# A minibinder for a Corynebacterium DUF349 protein

Our target is a DUF349 domain-containing protein from Corynebacterium.

Target sequence: MSTDPGTLKDTATRRRREALAQWQHIGAGASACALAKSGVSFPAAKLAEGRVAALGELLRALKKSGSDDPRDHLRETETLRDRWVAERDGGDAGRSRDWEAYRTGGAEELEELAALFAV

Starting binder sequence: SRKLFEVRIQFEVGGKRYSITFLVYAEDRDQILDAGRVYLAVFAEDQANLKRLPDVRPEPAPPSDDPDRFELRYRVRIRGRWYPATALVERVNQ

Structure prediction before any mutation:
């Protein structure tokens, strides 16, 4: 029996869970306060956090739309991808490595998801 | 025991909207409030290209009986002016 990749919505849900697990694994002993107080750069944790954020935003947008049409889901994914890519690419030279990683994590996640479900 | 929350903070300065989503383990609302204050300050410093960490203070938020989904309010001082910020908090189910 071949494995069906499923729907975009199901894939986004699974990938968000995976990104959460990644974030928990990387930052298991660290809190938001500890990261900010230490001034320590944690790009890997921020990249995972960006993946979670972008997928969460997508899933909330799909829920709000109420559409079950796969083409509407892909269009929303592409819209969010374009925004995240623009934010990643439009940063000032002074942008921190952590926030650069955050934007990259979200942008790459949406790019991959859109590509997977492209016609 | 600590629970995992997703916090979405939004504010607007000079017609430009800023949004950041972050994750935090917290035992209570006050820990989330403090984490949001710190994250907003660090995010605003980076996004507005400030030379110092901006002053961020909590403000009264709409009351909520839902411990897993609620709103927090802040104000952030950017270049001498105060701007409101709203944080939407939601517990992450695993």
């Amino acid at each position: 029996m071949s494995t069906d990749p499923g729907t975009l919505k199901d894939t986004a849900t699974r990938r968000r869970r995976e990104a959460l697990a990644q974030w928990q694994h990387i930052g298991a002993g660290a809190s938001a306060c500890a990261l900010a107080k230490s001034g320590v750069s944690f790009p890997a944790a921020k990249l995972a956090e960006g993946r979670v954020a972008a997928l969460g935003e997508l899933l909330r947008a799909l829920k709000k739309s109420g559409s079950d049409d796969p083409r509407d889901h892909l269009r929303e994914t592409e819209t969010l991808r374009d925004r995240w890519v623009a934010e990643r690419d439009g940063g000032d030279a002074g942008r921190s490595r952590d926030w650069e990683a955050y934007r990259t994590g979200g942008a790459e996640e949406l790019e991959e998801l859109a590509a997977l479900f492209a016609v | 025991s600590r629970k995992l929350f997703e916090v979405r903070i939004q504010f607007e300065v000079g017609g430009k909207r800023y949004s950041i989503t972050f994750l935090v383990y917290a035992e209570d609302r006050d820990q989330i409030l403090d984490a949001g204050r710190v994250y907003l300050a660090v995010f605003a410093e980076d996004q507005a290209n400030l030379k110092r960490l901006p002053d961020v203070r909590p403000e009264p938020a709409p009351p909520s009986d839902d411990p897993d989904r609620f709103e927090l309010r802040y104000r952030v001082r950017i270049r001498g002016r105060w701007y409101p910020a709203t944080a939407l908090v939601e517990r992450v189910n695993q």

All the structures and binding effects here are computed, and it would take experiments to confirm them.

## The binder's first helix and strands

We begin in the binder's first helix with phenylalanine 43 to proline, and the predicted verdict is a loss. Phe43 rests against target Trp99, whereas the proline design cannot be placed reliably. Proline removes an aromatic ring and tends to disrupt helices, and either could matter.

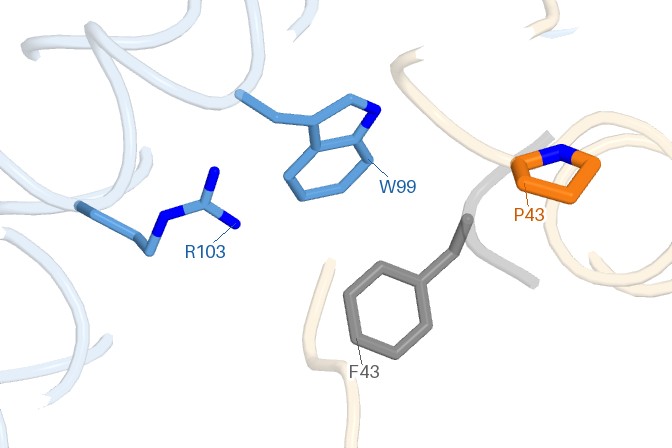
Phenylalanine 43 to proline near target Trp99 and Arg103, with the old side chain gray, the new one orange and target residues blue. Each close-up shows one of several predicted models, with close polar atoms joined by dashes; a bond that most other predictions lack is treated as absent in the text.

Leucine 23 to valine, in the second strand, is expected to leave the starting binder holding on far less tightly. Leu23 nestles against target Leu20, Trp23 and Val52, with a backbone hydrogen bond to target Glu49. Valine yields no dependable complex; presumably it is too short to fill that space.

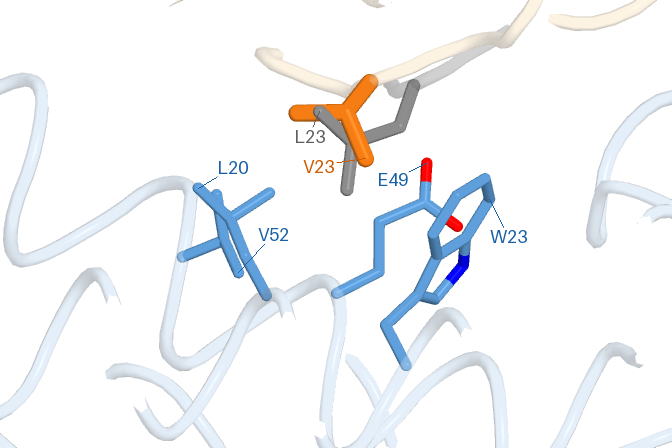
Leucine 23 to valine, with target Leu20, Trp23, Glu49 and Val52.

Leucine 4 to arginine, in the first strand, is modelled as strongly unfavorable for this target. Leu4 lies against target Trp23, and with arginine the binding geometry becomes uncertain. A long, charged side chain likely suits this hydrophobic patch poorly. The starting design remains the current lead.

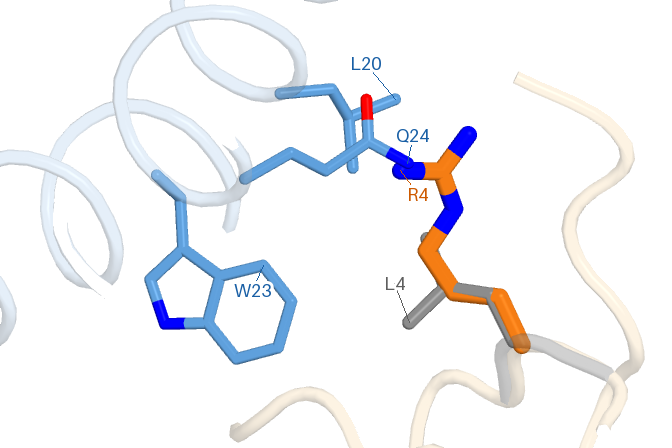
Leucine 4 to arginine, overlaid on the earlier design's pose, with target Leu20, Trp23 and Gln24.

Against the current lead, valine 24 to threonine is predicted to make a far better binder. Both side chains, on the second strand, only graze target Trp23. Threonine adds a hydroxyl to a similar shape, but the contacts don't explain so large a gain. We carry Thr24 forward.

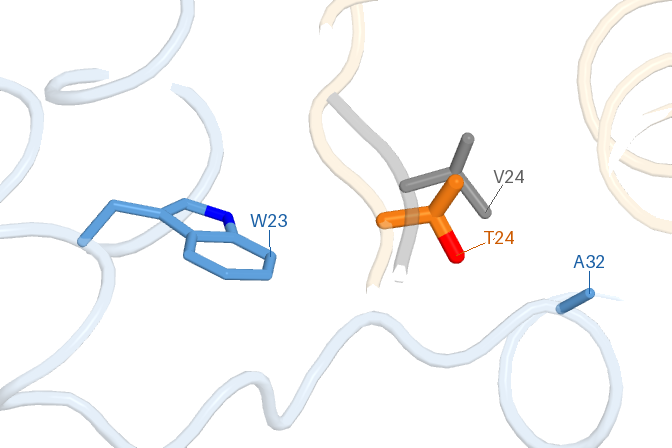
Valine 24 to threonine, with target Trp23 and Ala32.

## The helix facing target Trp99 and Lys46

The computed call for valine 42 to serine is a gain. On the binder's helix, Val42 simply touches target Trp99, while serine hydrogen-bonds to it. Tryptophan's ring has an NH that may favor a polar partner.

Other contacts shift too, so that bond may not be the whole story. Binder Phe22 meets target Ala32, whose backbone gains a hydrogen bond from binder Thr24. Meanwhile binder Arg37 nears the like-charged target Lys37, and binder Ile20 leaves target Tyr102. Ser42 joins the current lead.

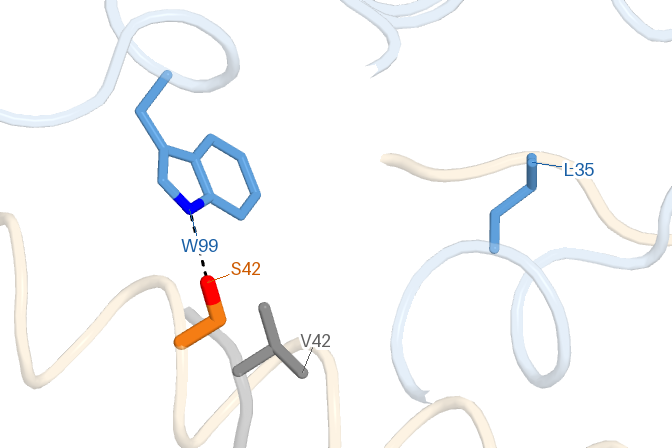
Valine 42 to serine, with target Leu35 and Trp99.

Our model suggests that tyrosine 39 to glutamine, one helical turn away, enhances recognition of the target. Tyrosine leans on target Ala32, Lys46 and Trp99; glutamine instead hydrogen-bonds to that lysine, whose charged tip may prefer a compact polar partner.

Binder Ile20 also regains target Tyr102, while binder Phe22 and Thr24 let go of target Ala32, and binder Tyr25 of target Gly29. The current lead now carries Thr24, Gln39 and Ser42.

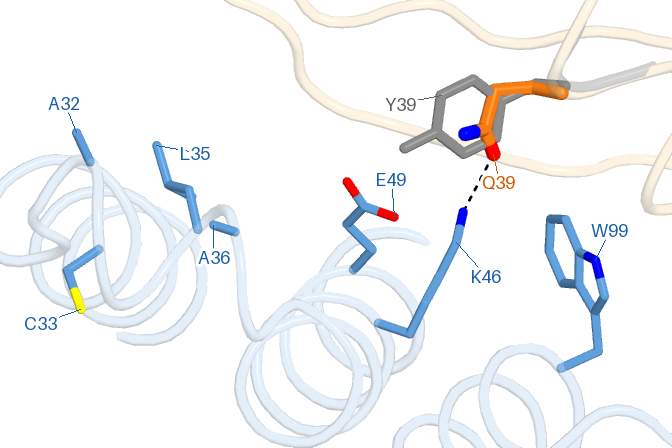
Tyrosine 39 to glutamine, with target residues including Ala32, Lys46 and Trp99.

## The second strand and the neighboring helix

Next we assess isoleucine 20 to valine, and the predicted verdict is neutral. From the second strand, both reach target Trp99 and Tyr102, so isoleucine's extra carbon seems dispensable. We keep Ile20.

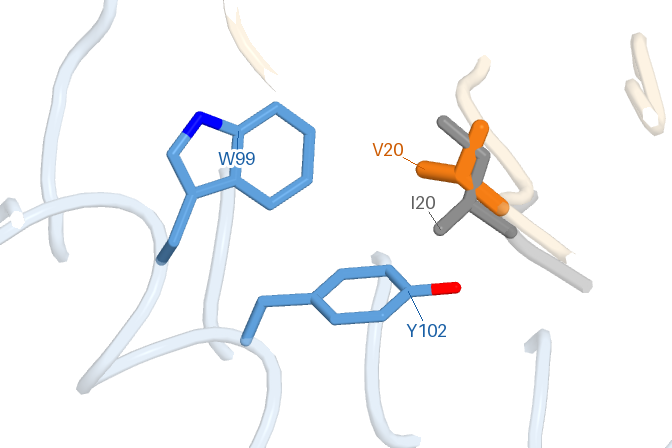
Isoleucine 20 to valine, with target Trp99 and Tyr102.

With leucine 23 to serine, we expect the binder to grip far less tightly. In the current lead, Leu23 fits against target Leu20, Trp23 and Glu49, keeping its backbone bond to that glutamate. Serine gives no trustworthy arrangement. Taken with valine, this suggests that the site needs leucine's hydrophobic bulk and shape.

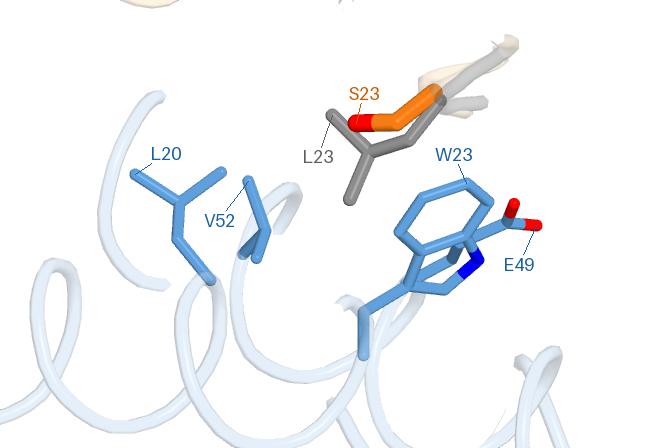
Leucine 23 to serine, overlaid on the earlier design's pose, with target Leu20, Trp23, Glu49 and Val52.

Glutamine 47 to asparagine, on the helix, has essentially no modelled effect on binding. Gln47 hydrogen-bonds to target Arg103, while the shorter asparagine just brushes target Asp92.

New contacts may compensate: binder Asp46 meets target Gly94 and bonds to the backbone of target Arg95, and binder Ala48 forms a backbone-to-backbone hydrogen bond with target Asp92. However, binder Ile20 loses its packing against target Tyr102, as does binder Ser42 against target Trp99. Gln47 stays.

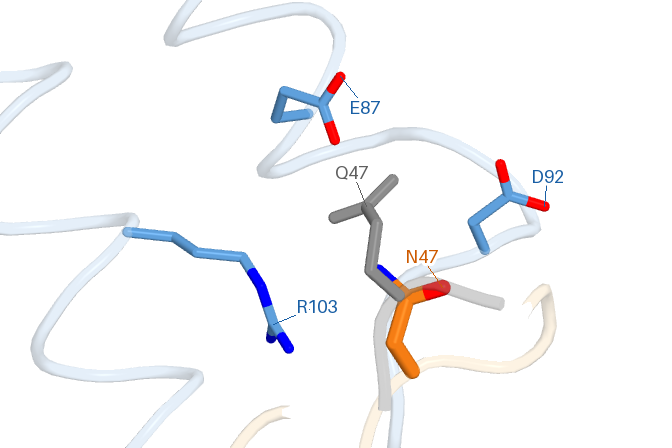
Glutamine 47 to asparagine, with target Glu87, Asp92 and Arg103.

Compared with the current lead, isoleucine 20 to alanine is predicted to leave binding about the same. Even a methyl group touches target Trp99 and Tyr102, although binder Ser42 no longer nestles against that tryptophan. As with valine, size seems to matter little here, and the lead stands.

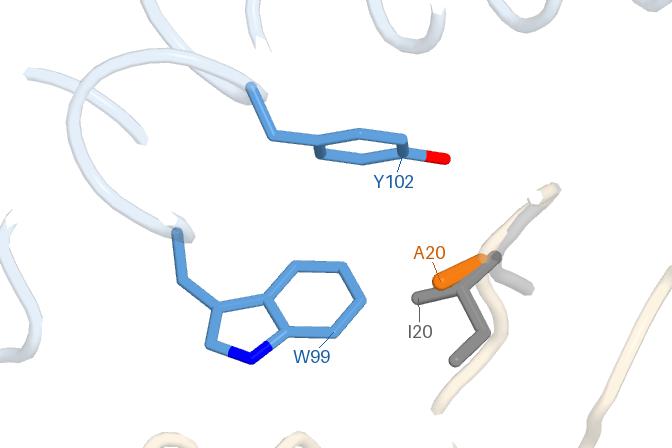
Isoleucine 20 to alanine, with target Trp99 and Tyr102.

For tyrosine 25 to isoleucine, the computed call is no real change. Either residue lies against target Trp23 from the second strand, suggesting that a nonpolar surface serves without a ring or hydroxyl. We retain Tyr25.

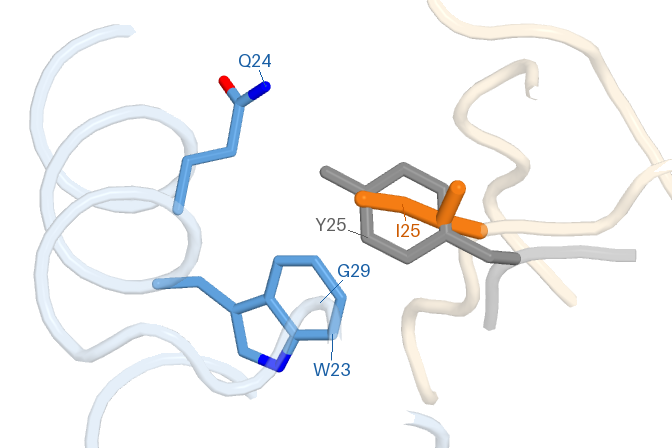
Tyrosine 25 to isoleucine, with target Trp23, Gln24 and Gly29.

## Polar contacts on the helix and first strand

Our model suggests that serine 42 to aspartate hardly affects recognition. Aspartate preserves the hydrogen bond to target Trp99, though it brings negative charge near target Asp98. Both side chains offer an oxygen that valine lacks, which may be the useful feature. Ser42 remains.

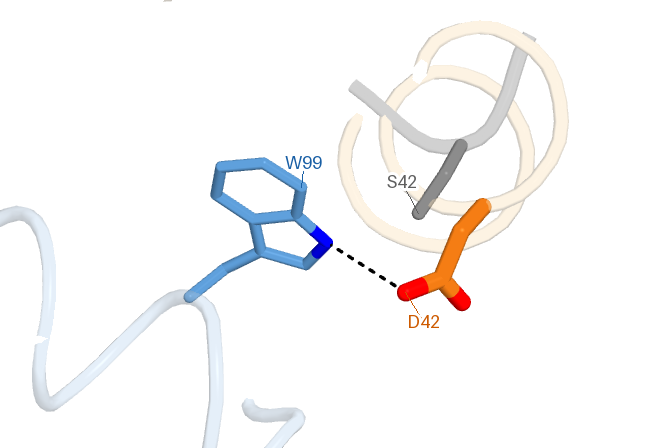
Serine 42 to aspartate, with target Trp99.

On the first strand we evaluate glutamate 6 to aspartate. The predicted verdict: neutral. The shorter acid keeps the salt bridge to target Arg16, and binder Asp46 gains one to target Arg95 without evident benefit. The lead keeps Glu6.

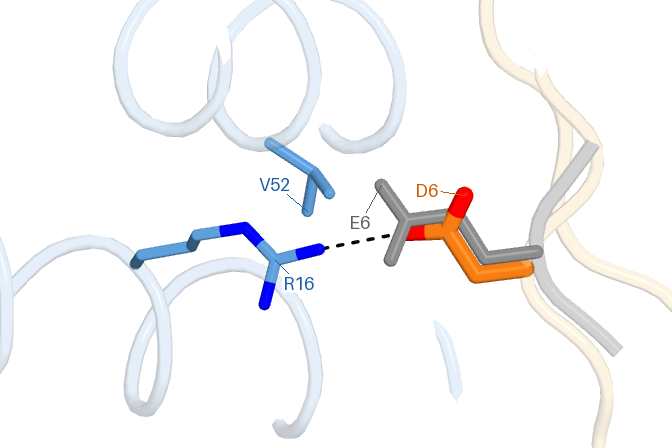
Glutamate 6 to aspartate, with target Arg16 and Val52.

Glutamate 6 to glutamine is expected to leave the binder attached about as tightly. The salt bridge to target Arg16 becomes a hydrogen bond, and binder Asn49 picks up a hydrogen bond to target Asp92. The negative charge appears optional, and we stay with the current lead.

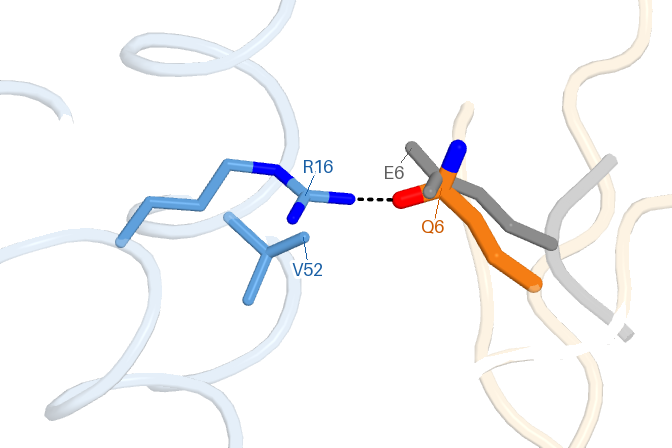
Glutamate 6 to glutamine, with target Arg16 and Val52.

Back on the helix, glutamine 39 to histidine is computed to have little effect. Histidine, like glutamine, hydrogen-bonds to target Lys46. That fits the idea that the bond matters more than which residue supplies it. We keep Gln39.

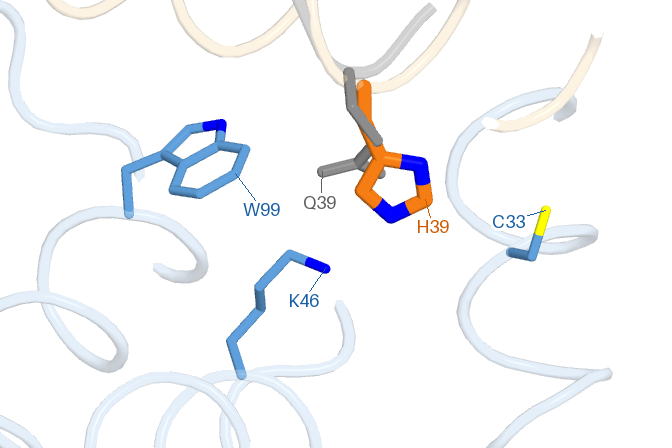
Glutamine 39 to histidine, with target Cys33, Lys46 and Trp99.

Against the current lead, glutamate 6 to tyrosine is predicted to give a comparable binder. The salt bridge gives way to a ring lying against target Arg16 and Val52, while binder Leu23 loses its packing against target Glu49. The ring may compensate, or this position may simply contribute little. Glu6 stays.

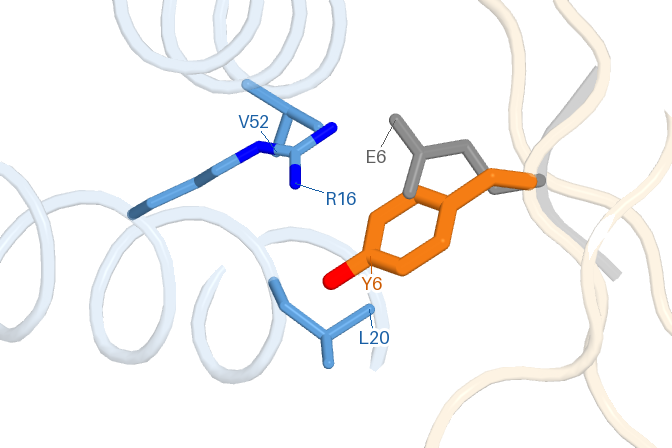
Glutamate 6 to tyrosine, with target Arg16, Leu20 and Val52.

## The whole interface

The best design overall combines three substitutions: valine 24 to threonine, tyrosine 39 to glutamine and valine 42 to serine. It is predicted to bind far better than the start, with a confidently modelled interface.

Final binder sequence: SRKLFEVRIQFEVGGKRYSITFLTYAEDRDQILDAGRVQLASFAEDQANLKRLPDVRPEPAPPSDDPDRFELRYRVRIRGRWYPATALVERVNQ

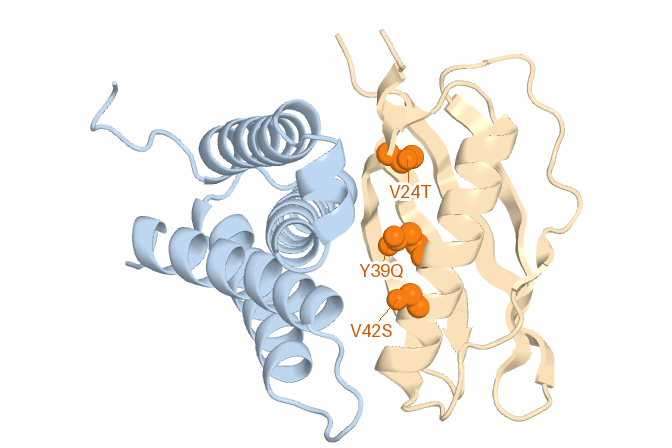
The final complex, with the target pale blue, the binder pale orange and side chains that differ from the start as orange spheres.

So what does this target want? The predictions favor leucines at binder positions 4 and 23, covering the hydrophobic patch around target Trp23. On the binder's helix, they favor hydrogen-bonding side chains: glutamine or histidine at 39 for target Lys46, and serine or aspartate at 42 for target Trp99, with binder Phe43 against the same ring. They also strongly prefer threonine to valine at binder position 24, for reasons that remain unclear.

Binder positions 6, 20, 25 and 47 tolerate the alternatives tried. What the predictions tell us to avoid is shrinking the binder's Leu23, placing arginine at position 4, or putting proline into its helix at 43.